# A minibinder against a bacterial GIY-YIG domain-containing protein

The starting design is a 67-residue minibinder that rests two helices, and the loop joining them, against a bacterial GIY-YIG domain-containing protein.

Target sequence: MFCRDLFVKTYYVYILASKPNGTLYIGVTSDLIRRVYEHKTGAVPGFTKQYGVHRLVYYEMTSDVHTAIEREKQLKKWNRAWKIDLIERTNLDWRDLSDDLSGSPLSRG

Starting design: MLEELKKKVFSLSKQEQKEFYEEVYQKLLKSGKYSLYDLDINNLTDEEFKYVIDEAVEQYYEFLENQ

The two are predicted to dock like this:
Amino acid sequence: MFCRDLFVKTYYVYILASKPNGTLYIGVTSDLIRRVYEHKTGAVPGFTKQYGVHRLVYYEMTSDVHTAIEREKQLKKWNRAWKIDLIERTNLDWRDLSDDLSGSPLSRG
Amino acid sequence: MLEELKKKVFSLSKQEQKEFYEEVYQKLLKSGKYSLYDLDINNLTDEEFKYVIDEAVEQYYEFLENQ
């Protein structure tokens, strides 16, 4: 039973920031560690590279791609104050959460 | 207009639809429109893939209207 659950696809809805209370970017990915690394190294052209938006300040997970896309669409419609409130409920100091992800060998694999 | 674009995209082969998705993804990134999704579209079921392509067509259509 649990072995089959380990193969369930995971999608992430995430928010990057340039700095605490800084410029925000919202995205969806199937591989959070790789995607954040790509943003930090400038491998993703456009907005986040141009404005240095690469601190991972929030993420949430789902196994359903439809739910992930609808959530991202919802968050993009929110005003800035609501996005900040969401971040600060779980990450008051705007810490870079990617530091918590870097030690997981399972994400390589 | 949107339905005509959808009919054209969905009449393409699956491989051509994947190329459409990638092209739209790059256009939105370059324009500063960054909402299109970083997904492994080869690992989606047929129903999930159709949903993702449908969303991509809608975002692309809105992008074109705002030019």

Every structure and binding effect described here is computed, not measured.

In the binder's loop, Asp38 forms backbone hydrogen bonds with target Val28 and Ser30, a hydrogen bond with Thr29, and salt bridges with Arg34 and Arg35. Its neighbours Tyr37 and Leu39 cover hydrophobic surface. The binder's third helix lies along target Val65, His66 and Ile69, while its second reaches Arg35, Val44 and Pro45.

## The loop and its flanking helices

What happens on changing binder leucine 44 to tryptophan and tyrosine 51 to arginine? Computed binding drops steeply. Leu44 grazes target Lys9 and Tyr11, while Tyr51 lies against His66 and Ile69 and hydrogen-bonds to Glu70. The mutant has no reliable placement, which could reflect added bulk, the missing ring, or both.

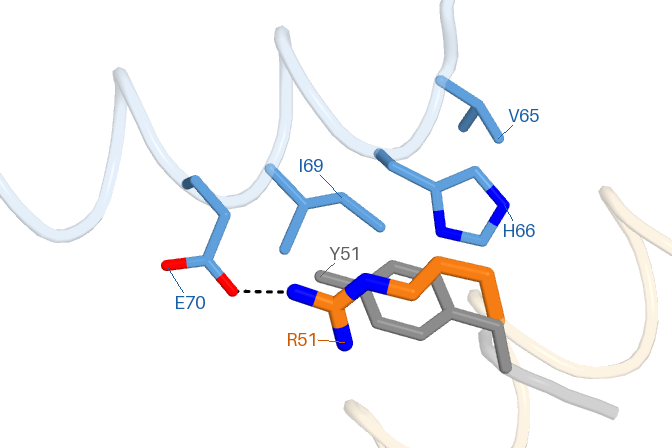
Tyrosine 51 to arginine near target His66, Ile69 and Glu70, with the old side chain gray, the new one orange and target residues blue. Each close-up shows one of several predicted models, with close polar atoms joined by dashes; the text follows the consensus of the predictions, so the two can differ.

How does the binder respond to aspartate 38 to glycine with leucine 39 to proline? It comes out far behind in the prediction, with no clear docking position. Glycine cannot pair with the target's arginines, and proline may distort the loop where Leu39 meets target Tyr11 and Val65.

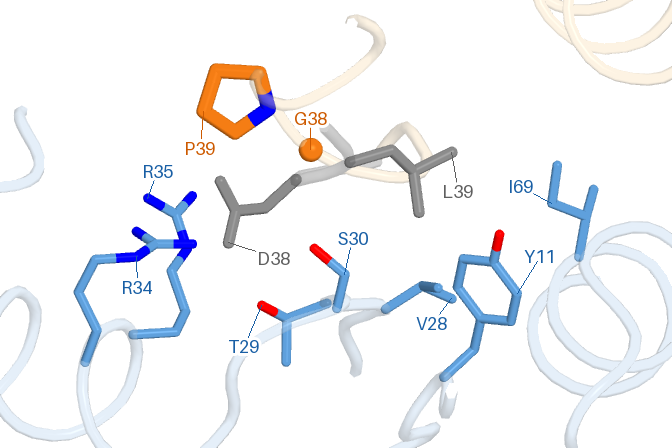
Aspartate 38 to glycine and leucine 39 to proline, beside target Tyr11, Arg34 and Arg35.

What about binder aspartate 38 to glutamate with glutamate 48 to phenylalanine? The pair is predicted to be very harmful, and its placement is uncertain. Glutamate keeps the charge but may be too long for Asp38's site, while phenylalanine cannot reproduce Glu48's salt bridge to target Lys9.

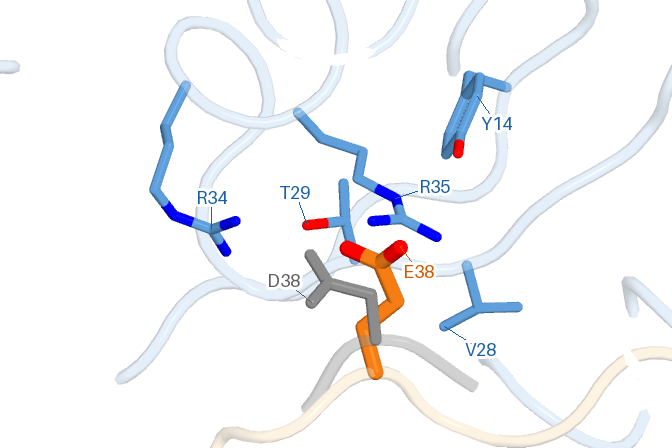
Aspartate 38 to glutamate, near target Thr29, Arg34 and Arg35.

In the binder's second helix, what do tyrosine 25 to arginine and leucine 29 to lysine do? Computed binding stays about level, and neither is kept. The hydrogen bond from position 25 to target Arg35 disappears, and Lys29 only brushes Pro45 where leucine covers Val44 and Pro45. Loop adjustments may compensate: binder Leu39 trades target Val65 for Thr29 and Ile69, and binder Asp40 gains a backbone hydrogen bond to Ser30.

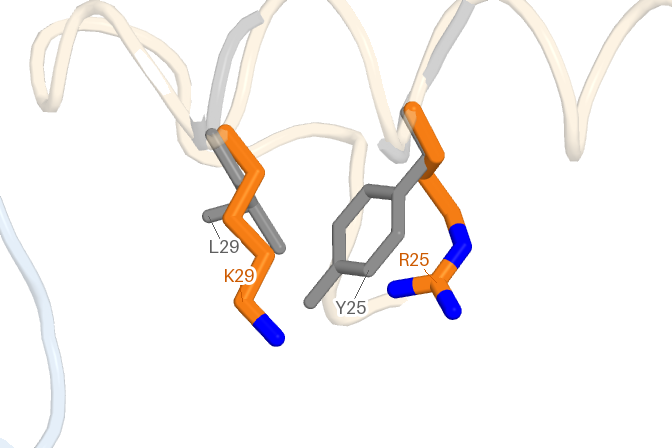
Tyrosine 25 to arginine and leucine 29 to lysine, with no target residue near enough to draw.

How do serine 35 to tryptophan and aspartate 38 to tryptophan fare in the binder's loop? They are predicted to impair binding severely, leaving no dependable pose. Large rings replace small polar groups that engage target Lys76, Arg34 and Arg35, probably a poor exchange on such positive surface.

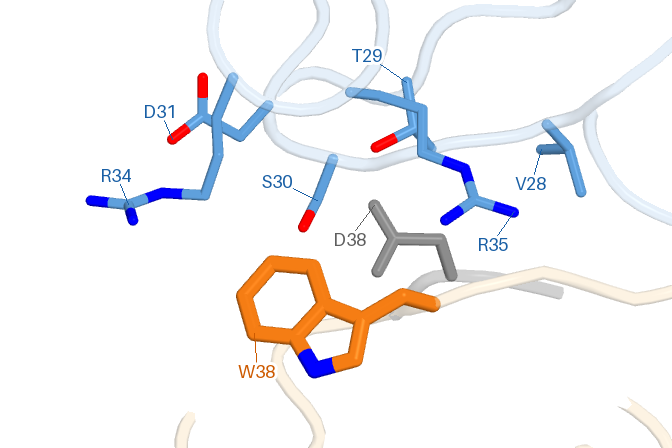
Aspartate 38 to tryptophan, among target Thr29, Ser30, Arg34 and Arg35.

## Charged and polar contacts

What follows from binder valine 24 to alanine and glutamate 55 to lysine? Computed binding goes up, making this the best design so far, and both substitutions carry forward. Position 24 has no steady target contact either way. Glu55 touches target Ile69 and pairs with Lys73, but sits near negative Glu70. Removing that repulsion may help, yet Lys55 faces a like charge in Lys73, so the contacts do not fully explain the gain.

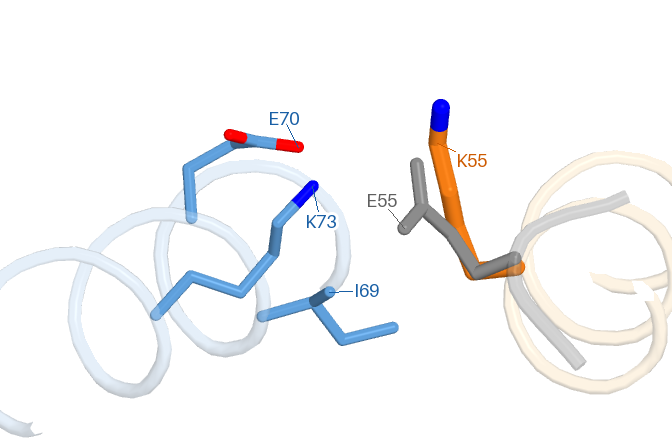
Glutamate 55 to lysine, beside target Ile69, Glu70 and Lys73.

On this new background, how do binder aspartate 38 to asparagine and tyrosine 51 to leucine compare? The mutant falls far behind in the prediction and cannot be placed reliably. Asparagine has aspartate's shape without its charge, and leucine offers no hydroxyl to target Glu70; either loss could matter.

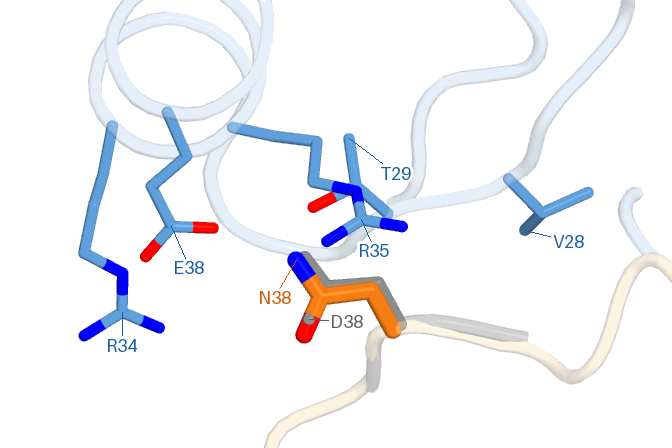
Aspartate 38 to asparagine, near target Arg34, Arg35 and Glu38.

And binder aspartate 38 to alanine with leucine 44 to tryptophan? Computed binding goes sharply down, with no settled pose. Alanine cannot form salt bridges to target Arg34 and Arg35, and tryptophan may crowd the spot where Leu44 now rests on target Tyr11.

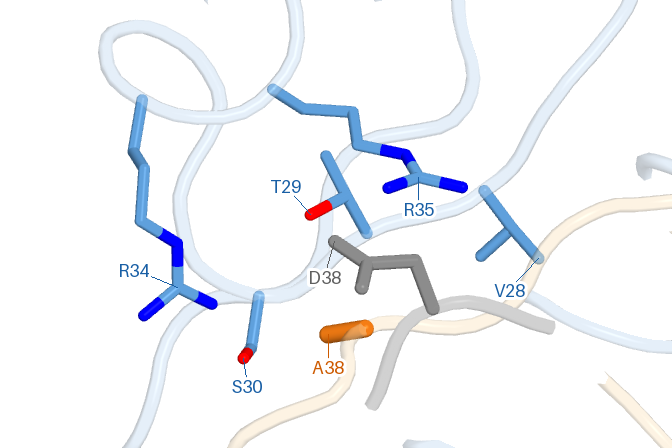
Aspartate 38 to alanine, facing target Thr29, Arg34 and Arg35.

What is the effect of binder tyrosine 25 to glutamine with threonine 45 to serine? The pair is predicted to be harmless but no real help, and is not kept. Position 45 still skims target Lys9, while Gln25 gives up the hydrogen bond to Arg35, again suggesting that this bond is dispensable.

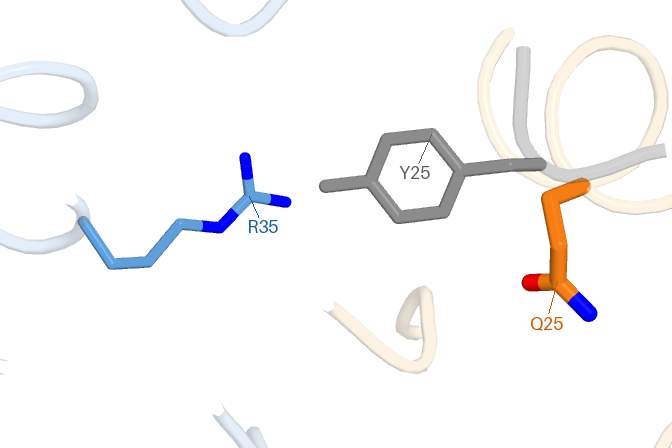
Tyrosine 25 to glutamine, with target Arg35.

What if two binder acids become amides, aspartate 38 to asparagine and glutamate 48 to glutamine? Predicted binding suffers greatly, and no trustworthy complex emerges. Sizes hardly change, so the likely cost is lost charge pairing with target Arg34 and Arg35, with Lys9, or at both sites.

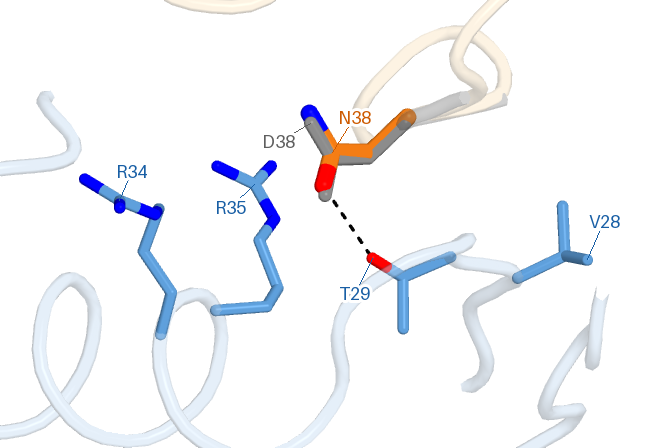
Aspartate 38 to asparagine, alongside target Val28, Thr29, Arg34 and Arg35.

Where do binder tyrosine 25 to glutamate and leucine 39 to threonine leave the design? It lands far behind in the prediction, without a definite position. Since Tyr25 is replaceable in other mutants, suspicion falls on threonine, smaller and more polar than the leucine covering target Tyr11 and Val65. The new charge at position 25 could also contribute.

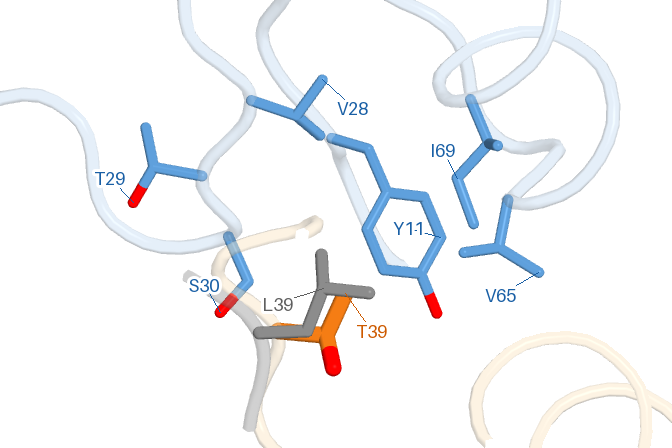
Leucine 39 to threonine, near target Tyr11, Val65 and Ile69.

How does the binder's third helix take glutamate 48 to arginine and tyrosine 51 to threonine? The combination is predicted to be highly harmful, and its pose is unresolved. Arginine would put positive charge near target Lys9, and threonine is probably too short to cover His66 and Ile69 or reach Glu70.

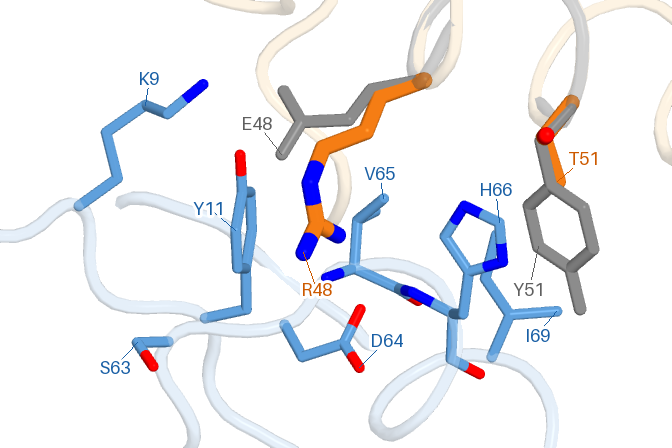
Glutamate 48 to arginine and tyrosine 51 to threonine, opposite target Lys9, Val65, His66 and Ile69.

## The surface around target Val28 and Ile69

What comes of binder tyrosine 25 to glutamine with tyrosine 37 to alanine? The mutant comes out far ahead in the prediction, and both substitutions join the best design so far. Gln25 only grazes target Arg35, while Ala37 keeps contact with Val28 and loses Ile69. Gln25 appears earlier in a neutral pair, which points toward position 37. Tyrosine may be too bulky there, though the contacts alone do not explain the gain.

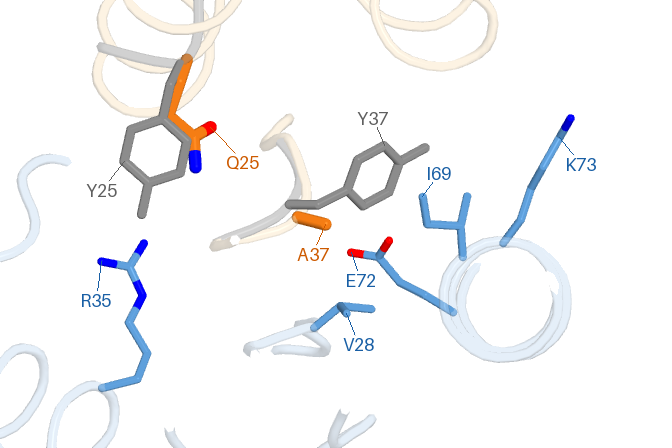
Tyrosine 37 to alanine and tyrosine 25 to glutamine, with target Val28, Arg35 and Ile69.

What does binder alanine 37 to proline do by itself? It is predicted to improve binding and is carried forward. Pro37 touches target Ile69 as well as Val28. Its compact ring plausibly fits this hydrophobic patch and may stiffen the loop beside binder Asp38.

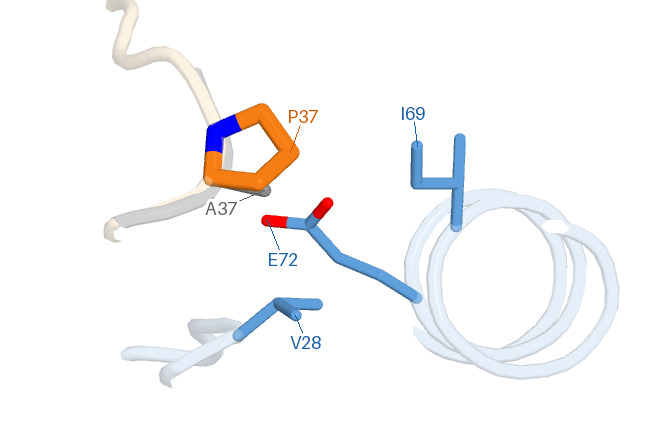
Alanine 37 to proline, near target Val28, Ile69 and Glu72.

How do binder tyrosine 51 to phenylalanine and valine 52 to isoleucine perform? Computed binding falls a long way. Phe51 still lies against target His66 and Ile69 but lacks the hydrogen bond to Glu70, while Ile52 keeps Val65 and adds Ile69. The missing hydroxyl is a plausible cause, although crowding by isoleucine cannot be excluded.

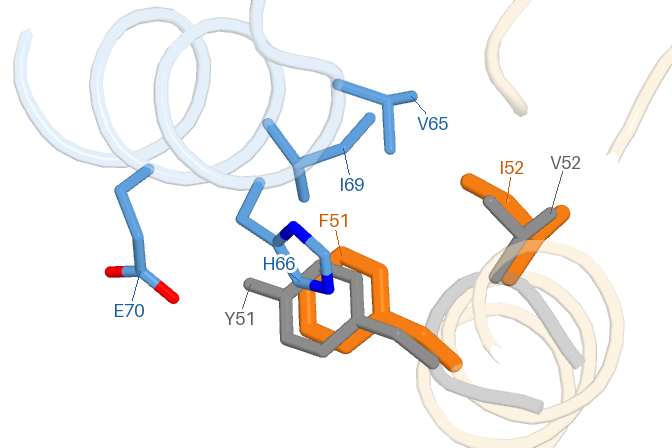
Tyrosine 51 to phenylalanine and valine 52 to isoleucine, along target Val65, His66, Ile69 and Glu70.

What about binder proline 37 to phenylalanine? This substitution is predicted to impair binding greatly. Phe37 still meets target Val28 and Ile69, but binder Leu39 moves from Val65 to Thr29 and Ile69, and Asp38 gains a backbone hydrogen bond to Thr29. The same Leu39 shift occurs in a neutral mutant, so aromatic bulk or lost rigidity seems the likelier cause.

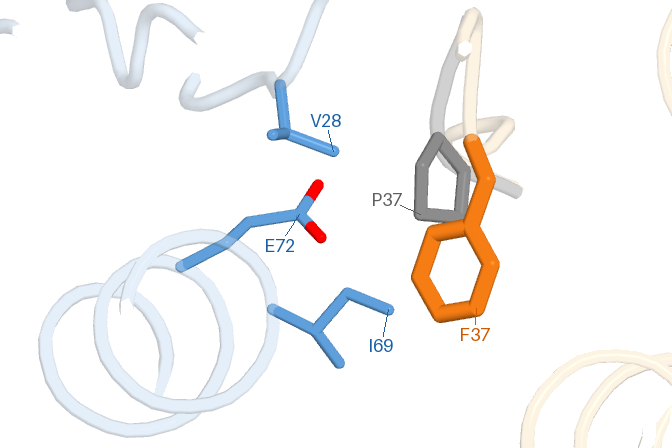
Proline 37 to phenylalanine, beside target Val28, Ile69 and Glu72.

## The ends of the loop

What results from binder leucine 44 to isoleucine? The mutant trails far behind in the prediction. Either side chain only brushes target Lys9 and Tyr11, but a hydrogen bond from binder Glu47 to target His66 is lost. Branching nearer the backbone may disturb the start of the third helix.

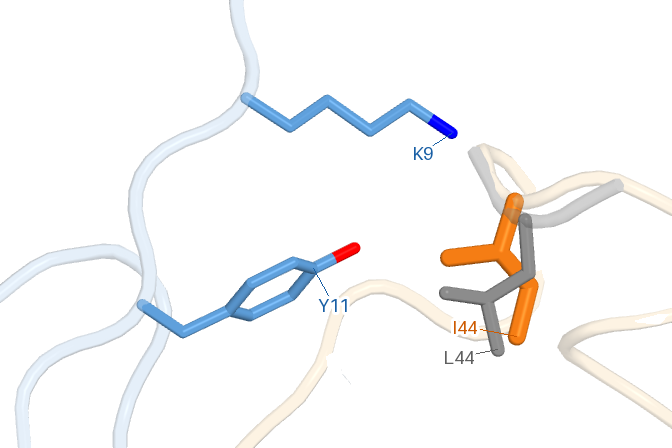
Leucine 44 to isoleucine, with target Lys9 and Tyr11.

How do binder proline 37 to methionine and asparagine 43 to tyrosine turn out? Together they are predicted to be very harmful. Met37 retains target Ile69 but loses Val28, and Tyr43 loses the backbone hydrogen bond to Lys9. Binder Ser35 switches its hydrogen bonding from target Tyr25 to Glu72 and Lys76, binder Leu36 meets Arg35, and Leu39 leaves Val65. The loop appears to settle less favorably despite its new contacts.

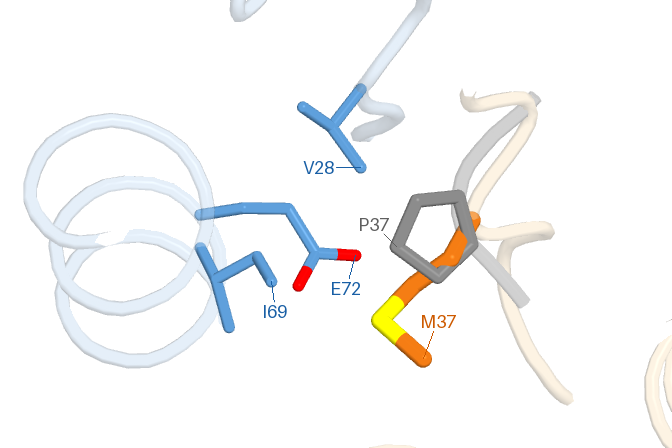
Proline 37 to methionine, near target Val28, Ile69 and Glu72.

What happens with binder serine 35 to lysine and leucine 44 to isoleucine? Computed binding plunges, and no convincing pose remains. Lysine replaces a small hydrogen-bond partner of target Tyr25 and may repel Lys76. However, Ile44 alone is very harmful in the prediction, so lysine's share is unknown.

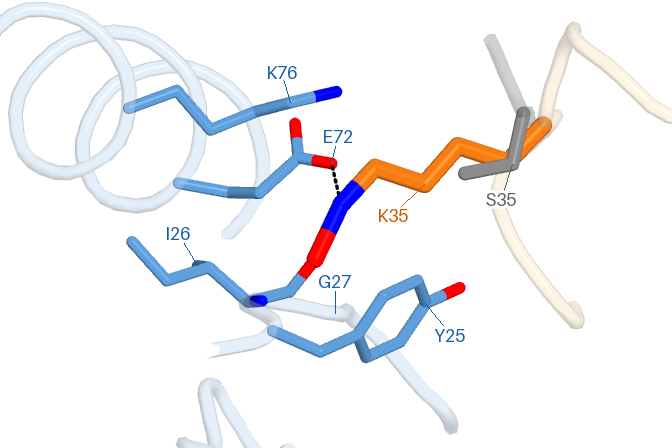
Serine 35 to lysine, among target Tyr25, Glu72 and Lys76.

## The whole interface

The best design overall combines valine 24 to alanine, tyrosine 25 to glutamine, tyrosine 37 to proline and glutamate 55 to lysine. It comes out far ahead of the start in the prediction, with a confidently modelled interface.

Final design: MLEELKKKVFSLSKQEQKEFYEEAQQKLLKSGKYSLPDLDINNLTDEEFKYVIDKAVEQYYEFLENQ

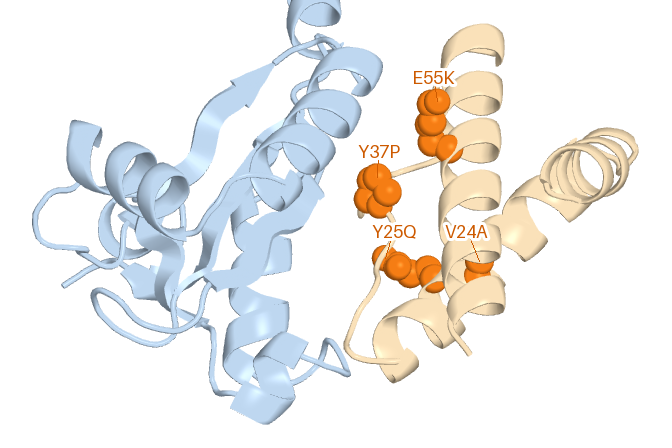
The final complex, with the target pale blue, the binder pale orange and side chains that differ from the start as orange spheres.

The predictions favor a binder loop with compact proline at 37 against target Val28 and Ile69, aspartate at 38 facing Arg34 and Arg35, and leucine at 39 on Tyr11 and Val65. Every mutant replacing Asp38 or Leu39 fares much worse, although neither is changed alone. Serine at 35, asparagine at 43 and leucine at 44 complete the favored loop.

On the binder's third helix, they favor Glu47 hydrogen-bonding to target His66, Glu48 pairing with Lys9, and Tyr51 offering both a ring to His66 and Ile69 and a hydroxyl to Glu70. Lysine at 55 is favored in company with alanine at 24, while positions 25 and 29 are more forgiving. The predictions argue against aromatic bulk at 37, isoleucine at 44, and combinations that remove the acids at 38 and 48 or the tyrosine at 51.